The target is a 2Fe-2S ferredoxin-type domain-containing protein: MWKNLLSTTPKLLRQLIQHRPYSSESAVKVTFKTRTGDIAATGQLGESLLDVVINNDLPLDGFGACEGTVACCTCHVILNPEHFNRLAEASEEEMDMLDLAPALDDYSRLGCQVVLTKADKPEITVVVPDETRDARTL

The starting binder is an antibody Fv: VH: EVQLVQSGAEVKKPGSSVKVSCKASGGSISFLAISWVRQAPGQGLEWMGVIRQLLGILNYAQKFQGRVTITADESTSTAYMELSSLRSEDTAVYYCARLRRYRSYFTSWGQGTLVTVSS VL: NFMLTQPHSVSESPGKTVTISCTRSSGSIGDRSVQWYQQRPGSAPTTVIYENNKRPSGVPDRFSGSIDSSSNSASLTISGLKTEDEADYYCQSSDSDRDGVVFGGGTKLTVL

Co-folded model of the target and the binder:
């Protein structure tokens, strides 16, 4: 029991620490639609979709393998047209990585490049393709 | 910016084959989608096929299936298109073009290679 | 799959406006983006419109593109026509698997 106290405390304490800068006015509900179901999470303004996945420990295996360095396409998401059209155009580097995506769509972006803004409030929905693996990782 | 430079003009006899090269600079050929497009004299653009070597993508237009072979050599940064069993109606300018697979448009074109098939 | 149909030729006077149509035979014109290429004699094509209505750097703003769902077509509009605009124009889209390319038959623009 004593040994497990230290192993279980960090999660709750980390939540309390992380909630210090938390503001409900900066929150955006993000729903990740997957083949097996929807995954909902809360993101903060200024976070990327990759940050939302990491910070909420979402069950998206292999998502964001390059950790946001635009060196892979494993954080590939598909946006609705309104959301897509308010984003800055993808860089050549991002487009080069999107070119490697198996399930590429006209409204595809890399999740690490999609940053939450006030226009995303109160919520957005994004699609996670069935296959996000980069061809180089086969 | 990706730049594409093609091999020079060729004159071929009916029944032979032609192999046109397309050297890419400004990007690795294995990461690029390279399409081949031809244009007969006075005619429109005709898509022949595409290669993206790293993704294992190799698609041919149905009209050319069985006669066209598209390959890429990463070590020389060069794509190739070989058309066999040539006929006089294969006389055309052959272009390679980089297909931005994202949004499906051509971003760069080679200068074109005239292939003349005559007896 | 589908075909893209363009008028064979169009003509108009310098300073005027011309519109070149591109009609999709099956499925919706809005399913895939439409591109427009300009080709002058003896030269490779160059992009004048991508993603339905965007201009690459260096293309004058008198070139514009649009989509019309009711006619299932795309259009290239060139205003303030100049003699240097005389060229062949091709629309292009992609098939359902994204790796196939469909060109329109091409339109010869004559500036009289």
């Amino acid at each position: 029991m004593w040994k497990n106290l230290l192993s279980t405390t960090p999660k709750l304490l980390r939540q309390l620490i992380q909630h210090r800068p938390y503001s409900s006015e900066s929150a955006v509900k993000v729903t990740f639609k997957t083949r097996t179901g929807d995954i909902a999470a809360t993101g903060q303004l200024g976070e990327s979709l990759l940050d939302v996945v990491i910070n909420n420990d979402l069950p998206l295996d292999g998502f964001g393998a390059c950790e946001g360095t635009v060196a892979c396409c494993t954080c590939h998401v598909i946006l609705n047209p309104e959301h897509f059209n308010r984003l800055a155009e993808a860089s050549e580097e991002e487009m080069d990585m999107l070119d490697l995506a198996p399930a590429l769509d006209d409204y595809s972006r890399l999740g690490c490049q999609v940053v939450l803004t006030k226009a995303d409030k109160p919520e957005i929905t994004v699609v996670v393709p069935d296959e996000t693996r980069d061809a180089r990782t086969l | 910016e990706v730049q594409l430079v093609q091999s020079g003009a060729e004159v071929k006899k009916p029944g032979s084959s032609v192999k046109v090269s397309c050297k890419a600079s400004g990007g690795s050929i294995s990461f690029l989608a390279i399409s081949w497009v031809r244009q007969a004299p006075g005619q429109g653009l005709e898509w022949m096929g595409v290669i993206r070597q790293l993704l294992g993508i190799l698609n041919y237009a149905q009209k050319f299936q069985g006669r066209v072979t598209i390959t890429a050599d990463e070590s020389t940064s060069t794509a190739y298109m070989e058309l066999s069993s040539l006929r006089s109606e294969d006389t055309a300018v052959y272009y390679c073009a980089r297909l931005r697979r994202y949004r499906s448009y051509f971003t760069s074109w080679g200068q074109g290679t005239l292939v003349t098939v005559s007896s | 799959n589908f075909m893209l149909t363009q008028p064979h030729s169009v003509s108009e006077s310098p300073g005027k406006t011309v519109t070149i149509s591109c009609t999709r035979s099956s499925g919706s014109i809005g399913d895939r983006s439409v591109q427009w290429y300009q080709q002058r004699p003896g030269s490779a094509p160059t992009t004048v419109i991508y993603e339905n209505n965007k201009r690459p750097s260096g293309v004058p703003d008198r070139f514009s593109g649009s989509i019309d769902s009711s006619s299932n077509s795309a259009s290239l509009t060139i205003s303030g026509l100049k003699t240097e605009d005389e060229a062949d124009y091709y629309c292009q889209s992609s098939d359902s698997d994204r790796d196939g390319v469909v060109f329109g038959g091409g339109t010869k623009l004559t500036v009289l």

The site combines acidic target residues (Glu89, Glu92, Asp96, Asp99, Asp106) with nonpolar ones (Phe84, Met95, Leu98, Leu104), and the heavy chain's CDR-H3 loop lies across it. Binder residues are marked HC or LC for heavy or light chain and numbered sequentially along each; unmarked residues are the target's. All structures and binding effects here are computed predictions, not measurements.

In trial 1, the predicted verdict on HC Arg100→Asn, LC Asp31→Glu and LC Arg32→Ser is reduced binding relative to the start. HC Arg100 forms salt bridges with Glu92, Asp96 and Asp99, which a short, neutral asparagine cannot replace. Both original LC residues only graze Asp106, so the HC mutation is the likelier cause, though the variant cannot be placed reliably.

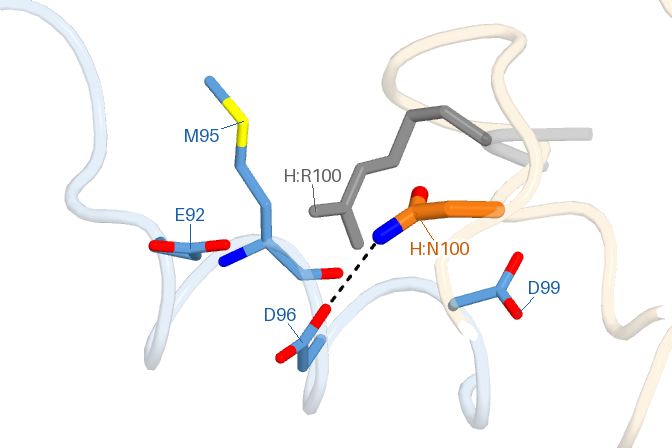
HC Arg100→Asn beside Glu92, Met95, Asp96 and Asp99, with the old side chain gray, the new one orange and target residues blue. The close-ups each come from a single predicted structure, whose polar contacts are dashed; the discussion ignores those that don't recur across predictions.

With trial 2's HC Arg101→Phe, HC Tyr102→Lys and LC Arg98→Asn, the modeled complex seems far more loosely bound. Originally, HC Arg101 hydrogen-bonds to the backbone of Asp99, Ala101 and Pro102, HC Tyr102 nestles among Met95, Leu98 and Leu104, and LC Arg98 pairs with Asp106. The new pose is uncertain, but phenylalanine's ring cannot donate those hydrogen bonds, and lysine probably suits the nonpolar pocket poorly.

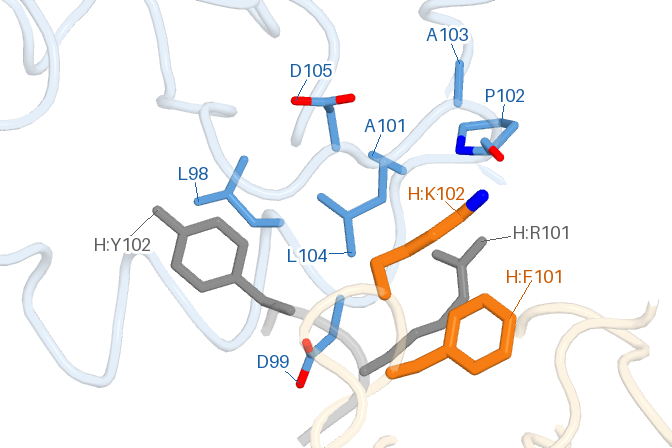
HC Arg101→Phe and HC Tyr102→Lys, overlaid on the earlier pose near Leu98, Asp99, Pro102 and Leu104.

Versus the start, trial 3's HC Tyr102→Phe with LC Arg98→Ile is predicted to bind worse. The ring survives, but the hydroxyl that presumably bonds to the Ser108 backbone goes, as does the charge facing Asp106. Either loss could matter, and there is no dependable pose to consult.

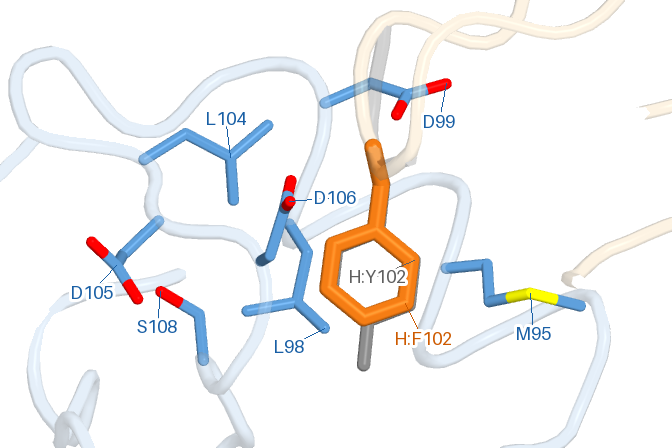
HC Tyr102→Phe among Met95, Leu98, Leu104 and Ser108.

In trial 4, HC Phe31→Lys with LC Ser33→Pro strongly favors predicted binding. HC residue 31 moves from Arg136 to Leu100, the proline brushes Asp106, and HC Leu54 and HC Leu55 leave Arg136 and Ala135. Lysine may suit the acidic surroundings and proline may stiffen CDR-L1, but their effects cannot be separated. Both are carried forward.

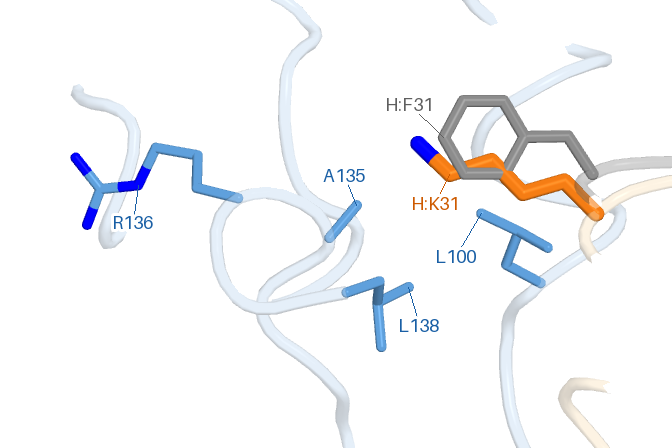
HC Phe31→Lys with Leu100, Ala135, Arg136 and Leu138.

Trial 5's variant, HC Arg100→Val with LC Lys54→Tyr, shows greatly reduced predicted binding against this new best. Valine still touches Met95 but gives up the salt bridges to Glu92, Asp96 and Asp99, while tyrosine loses the one to Glu89. Nonpolar contact apparently cannot make up for the missing charges.

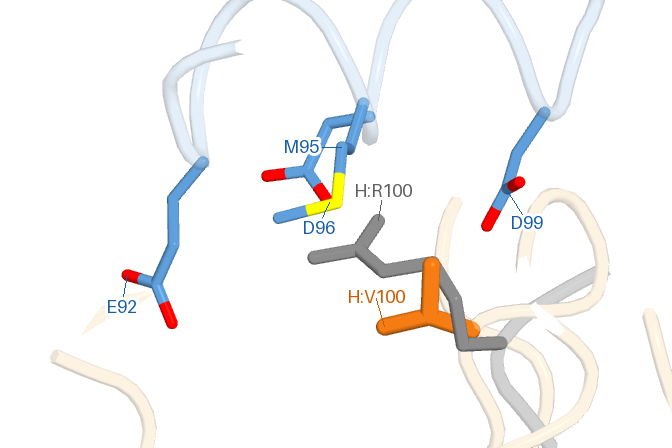
HC Arg100→Val with Glu92, Met95, Asp96 and Asp99.

Trial 6 brings HC Arg98→Glu, HC Arg103→Trp and LC Pro33→Tyr: the variant is expected to bind far worse. HC Arg98 pairs with Asp96 and Asp99, which would probably repel glutamate. The large rings may also crowd Phe84 and Asp106, where HC Arg103 sits, but no trustworthy pose emerges.

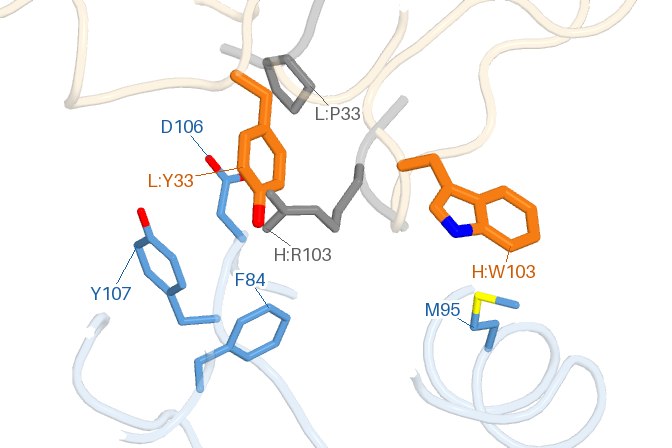
HC Arg103→Trp and LC Pro33→Tyr near Phe84, Met95, Asp106 and Tyr107.

In trial 7, the computed verdict on HC Lys31→Asp, HC Leu54→Met and LC Arg32→Asn is sharply reduced binding. The replaced residues contact Leu100, Leu138 and Asp106 respectively, the last through a salt bridge. The new contacts are unresolved, but a more negative binder plausibly fits this acidic site less well.

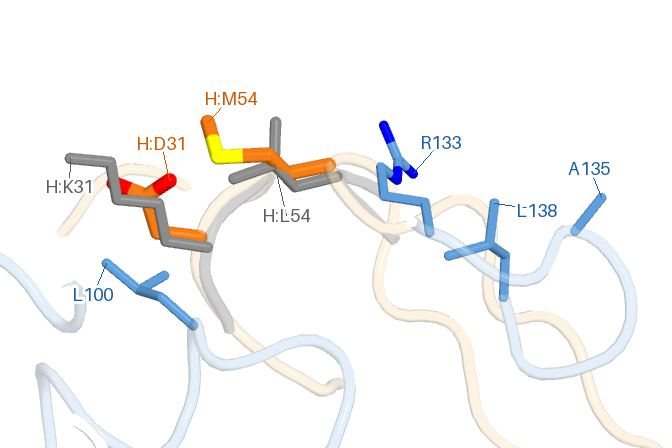
HC Lys31→Asp and HC Leu54→Met near Leu100, Arg133, Ala135 and Leu138.

With trial 8's HC Leu54→Arg, HC Arg103→Leu and LC Tyr50→Phe, the modeled complex seems more loosely bound. The new arginine only skims Arg133 and Leu138, the leucine loses Phe84 and a bond to the Asp106 backbone, and the framework phenylalanine cannot hydrogen-bond to Glu89. The binder also shifts, loosening HC Arg101's hold on Asp99, so the cost may be shared.

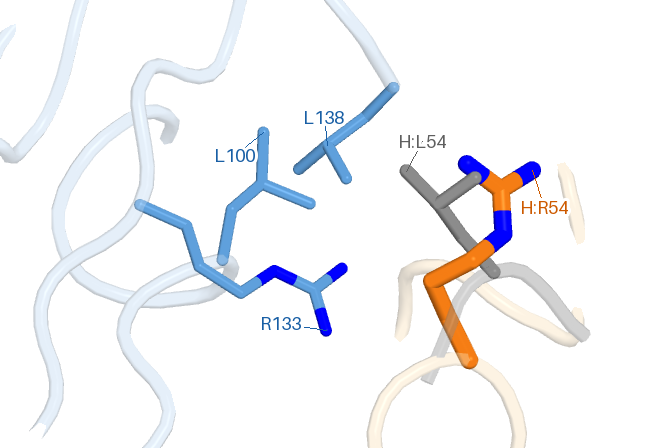
HC Leu54→Arg with Leu100, Arg133 and Leu138.

Versus the best design so far, trial 9's HC Arg52→Leu with LC Gly100→Arg is predicted to bind better. In CDR-H2, HC residue 52 trades a hydrogen bond to the Asp99 backbone for packing against Leu100, and HC Leu54 joins it. The LC arginine finds no stable partner, so this nonpolar cluster is the more visible explanation, though it is not tested alone. Both mutations are kept.

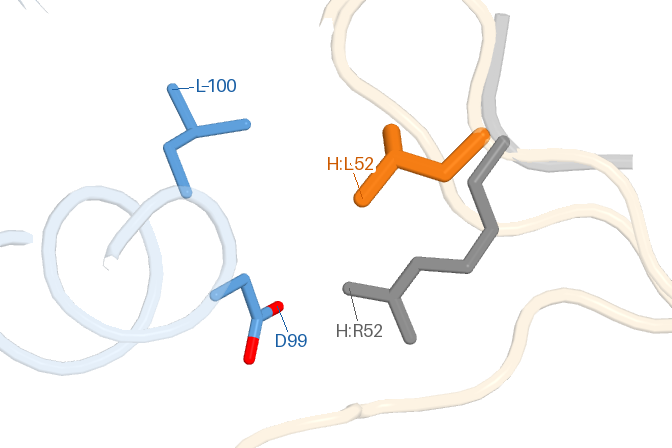
HC Arg52→Leu beside Asp99 and Leu100.

In trial 10, HC Arg100→Glu with HC Arg103→Leu strongly disfavors predicted binding. The variant has no reliable placement, but glutamate would face like charges at Glu92, Asp96 and Asp99. Leucine's side chain also cannot keep the hydrogen bond to the Asp106 backbone.

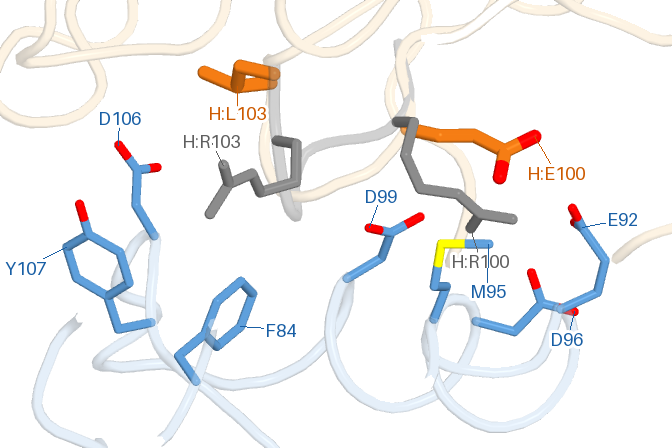
HC Arg100→Glu and HC Arg103→Leu, overlaid on the earlier pose near Phe84, Glu92, Asp96, Asp99 and Asp106.

Trial 11's variant, with HC Leu55→Ile, HC Arg100→His and LC Arg98→Phe, shows much weaker modeled binding. Histidine hydrogen-bonds to Asp96 but, being shorter and mostly neutral, makes no salt bridges. In the shifted pose, isoleucine meets Pro102 instead of Leu100, and phenylalanine drops the pairing with Asp106. Lost charge is again a likely contributor.

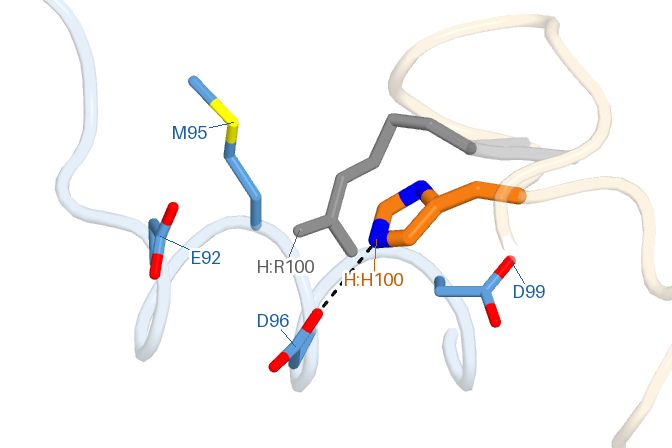
HC Arg100→His with Glu92, Met95, Asp96 and Asp99.

Trial 12 brings HC Leu54→Ile, LC Arg98→Asn and the reversion LC Arg100→Gly: the variant is expected to bind better. The mutated residues' own contacts do not explain this, since asparagine gives up Leu104, Asp105 and Asp106, while isoleucine and glycine merely graze Leu100 and Leu138. The gain may come from a changed pose, in which HC Arg101 bonds to the backbone of Pro102 and Thr137 and HC Tyr102 regains Leu104. All three mutations are carried forward.

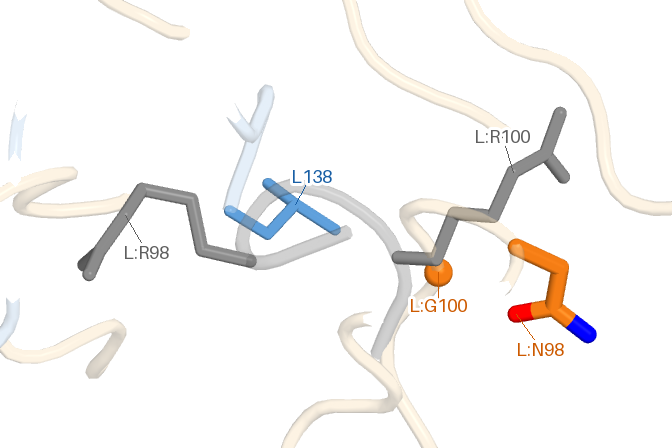
LC Arg98→Asn and LC Arg100→Gly near Leu138, with the old binder overlaid on the new pose.

In trial 13, the predicted verdict on HC Lys31→Val and HC Tyr102→Asn is greatly reduced binding. Valine keeps the Leu100 contact, whereas asparagine loses Phe84, Leu98 and Ser108, and the binder moves. An underfilled pocket is the likelier cause.

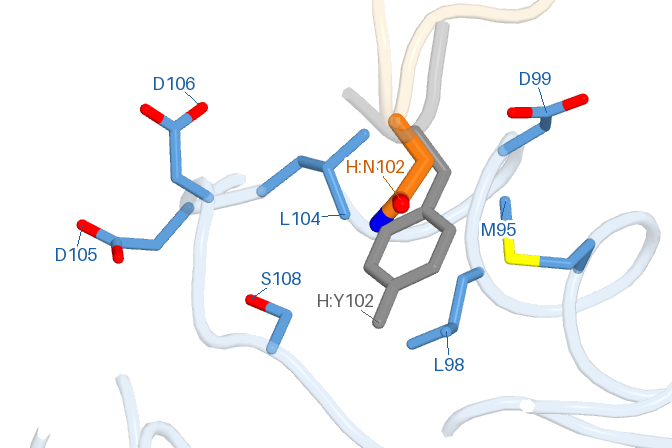
HC Tyr102→Asn among Met95, Leu98, Leu104 and Ser108.

With trial 14's HC Tyr105→Arg and LC Asp99→Tyr, the modeled complex seems about as tightly bound. HC residue 105 hardly reaches Met95 in either form. The LC mutation removes hydrogen bonds to Thr137, perhaps offset by new CDR-H2 contacts with Arg133 and Leu138. Neither mutation is kept.

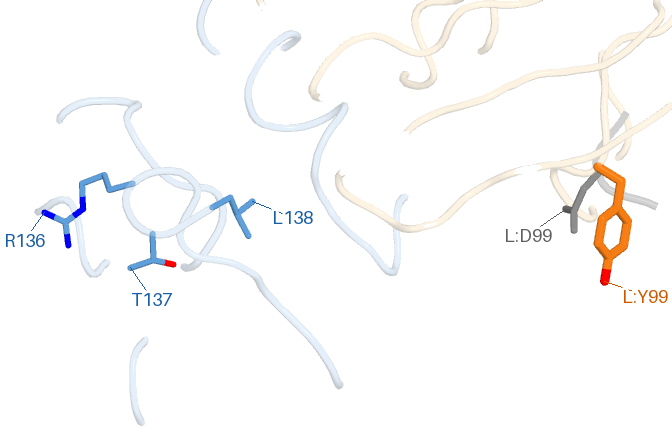
LC Asp99→Tyr beside Arg136, Thr137 and Leu138.

Versus the best design so far, trial 15's LC Asp31→Asn with LC Ser94→Gly is predicted to bind about equally well. LC residue 31 stays at the fringe of Asp106 and LC residue 94 has no lasting target contact, which may explain the tolerance. The best design is unchanged.

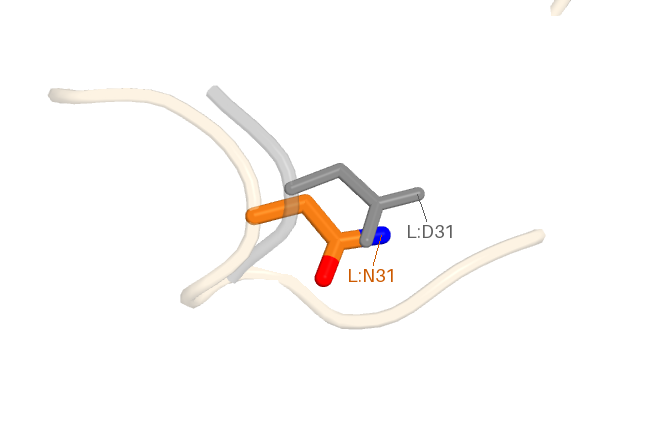
LC Asp31→Asn, with no target residue near enough to show.

In trial 16, HC Arg100→Tyr with LC Lys54→Tyr strongly disfavors modeled binding. The HC tyrosine lies against Met95 and Asp99 and hydrogen-bonds to Asp96, but both positions lose their salt bridges, and HC Arg98 parts from Asp96. Neutral hydrogen bonds seem a poor substitute for charge pairing here.

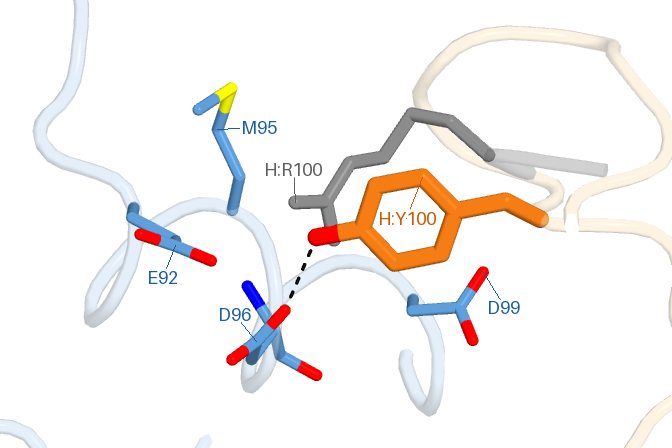
HC Arg100→Tyr with Glu92, Met95, Asp96 and Asp99.

Trial 17's variant, HC Arg100→Phe with LC Pro33→Lys, shows far weaker predicted binding. Phenylalanine rests on Met95 and Asp99 without balancing the acids, lysine only brushes Asp106 where proline sat against it, and the pose shifts. A positive charge added in CDR-L1 apparently does not replace the one removed from CDR-H3.

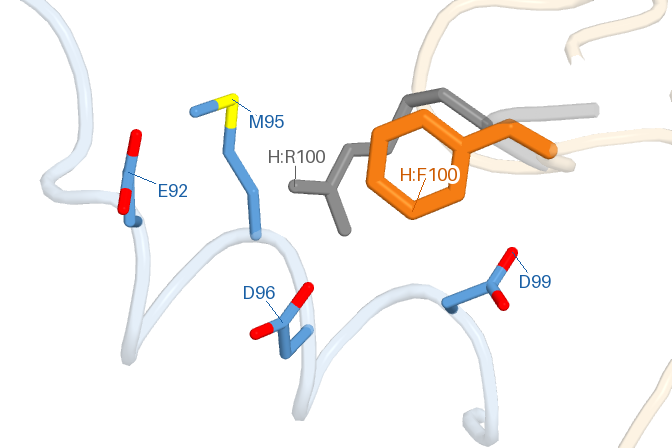
HC Arg100→Phe with Glu92, Met95, Asp96 and Asp99.

The best design overall comes from trial 12. It carries HC Phe31→Lys, HC Arg52→Leu, HC Leu54→Ile, LC Ser33→Pro and LC Arg98→Asn, has a confidently modeled interface, and is predicted to bind far better than the start.

Its sequence is: VH: EVQLVQSGAEVKKPGSSVKVSCKASGGSISKLAISWVRQAPGQGLEWMGVILQILGILNYAQKFQGRVTITADESTSTAYMELSSLRSEDTAVYYCARLRRYRSYFTSWGQGTLVTVSS VL: NFMLTQPHSVSESPGKTVTISCTRSSGSIGDRPVQWYQQRPGSAPTTVIYENNKRPSGVPDRFSGSIDSSSNSASLTISGLKTEDEADYYCQSSDSDNDGVVFGGGTKLTVL

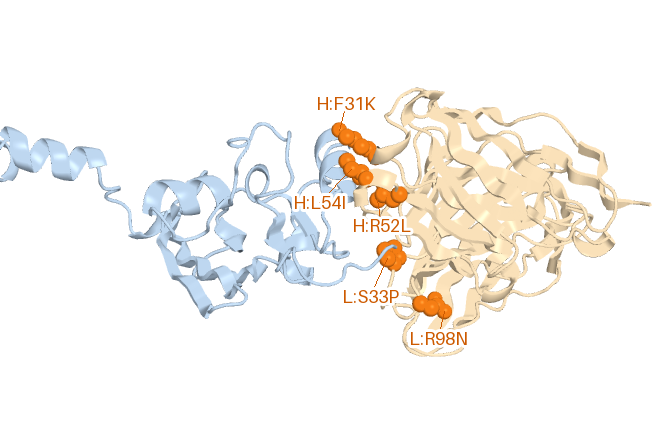
The whole final complex, with the target pale blue, the binder pale orange and side chains that differ from the start as orange spheres.

The predictions favor a positively charged CDR-H3 with an aromatic anchor. HC Arg100 pairs with Glu92, Asp96 and Asp99, supported by HC Arg98, while HC Arg101 and HC Arg103 hydrogen-bond to the target's backbone. HC Tyr102 fills the pocket of Phe84, Met95, Leu98 and Leu104 and bonds to Ser108. Every variant altering one of these binder residues fares worse, although each carries other mutations too.

Around that core, the favored combination has HC Lys31 and aliphatic CDR-H2 side chains near Leu100, LC Arg32 and LC Pro33 at Asp106, and LC Lys54 at Glu89. CDR-L3, LC residue 31 and HC residue 105 appear more tolerant of change. The predictions argue against adding acidic side chains opposite this site, shrinking or charging HC Tyr102, and trading the core arginines for neutral residues, even ones that still pack against the target.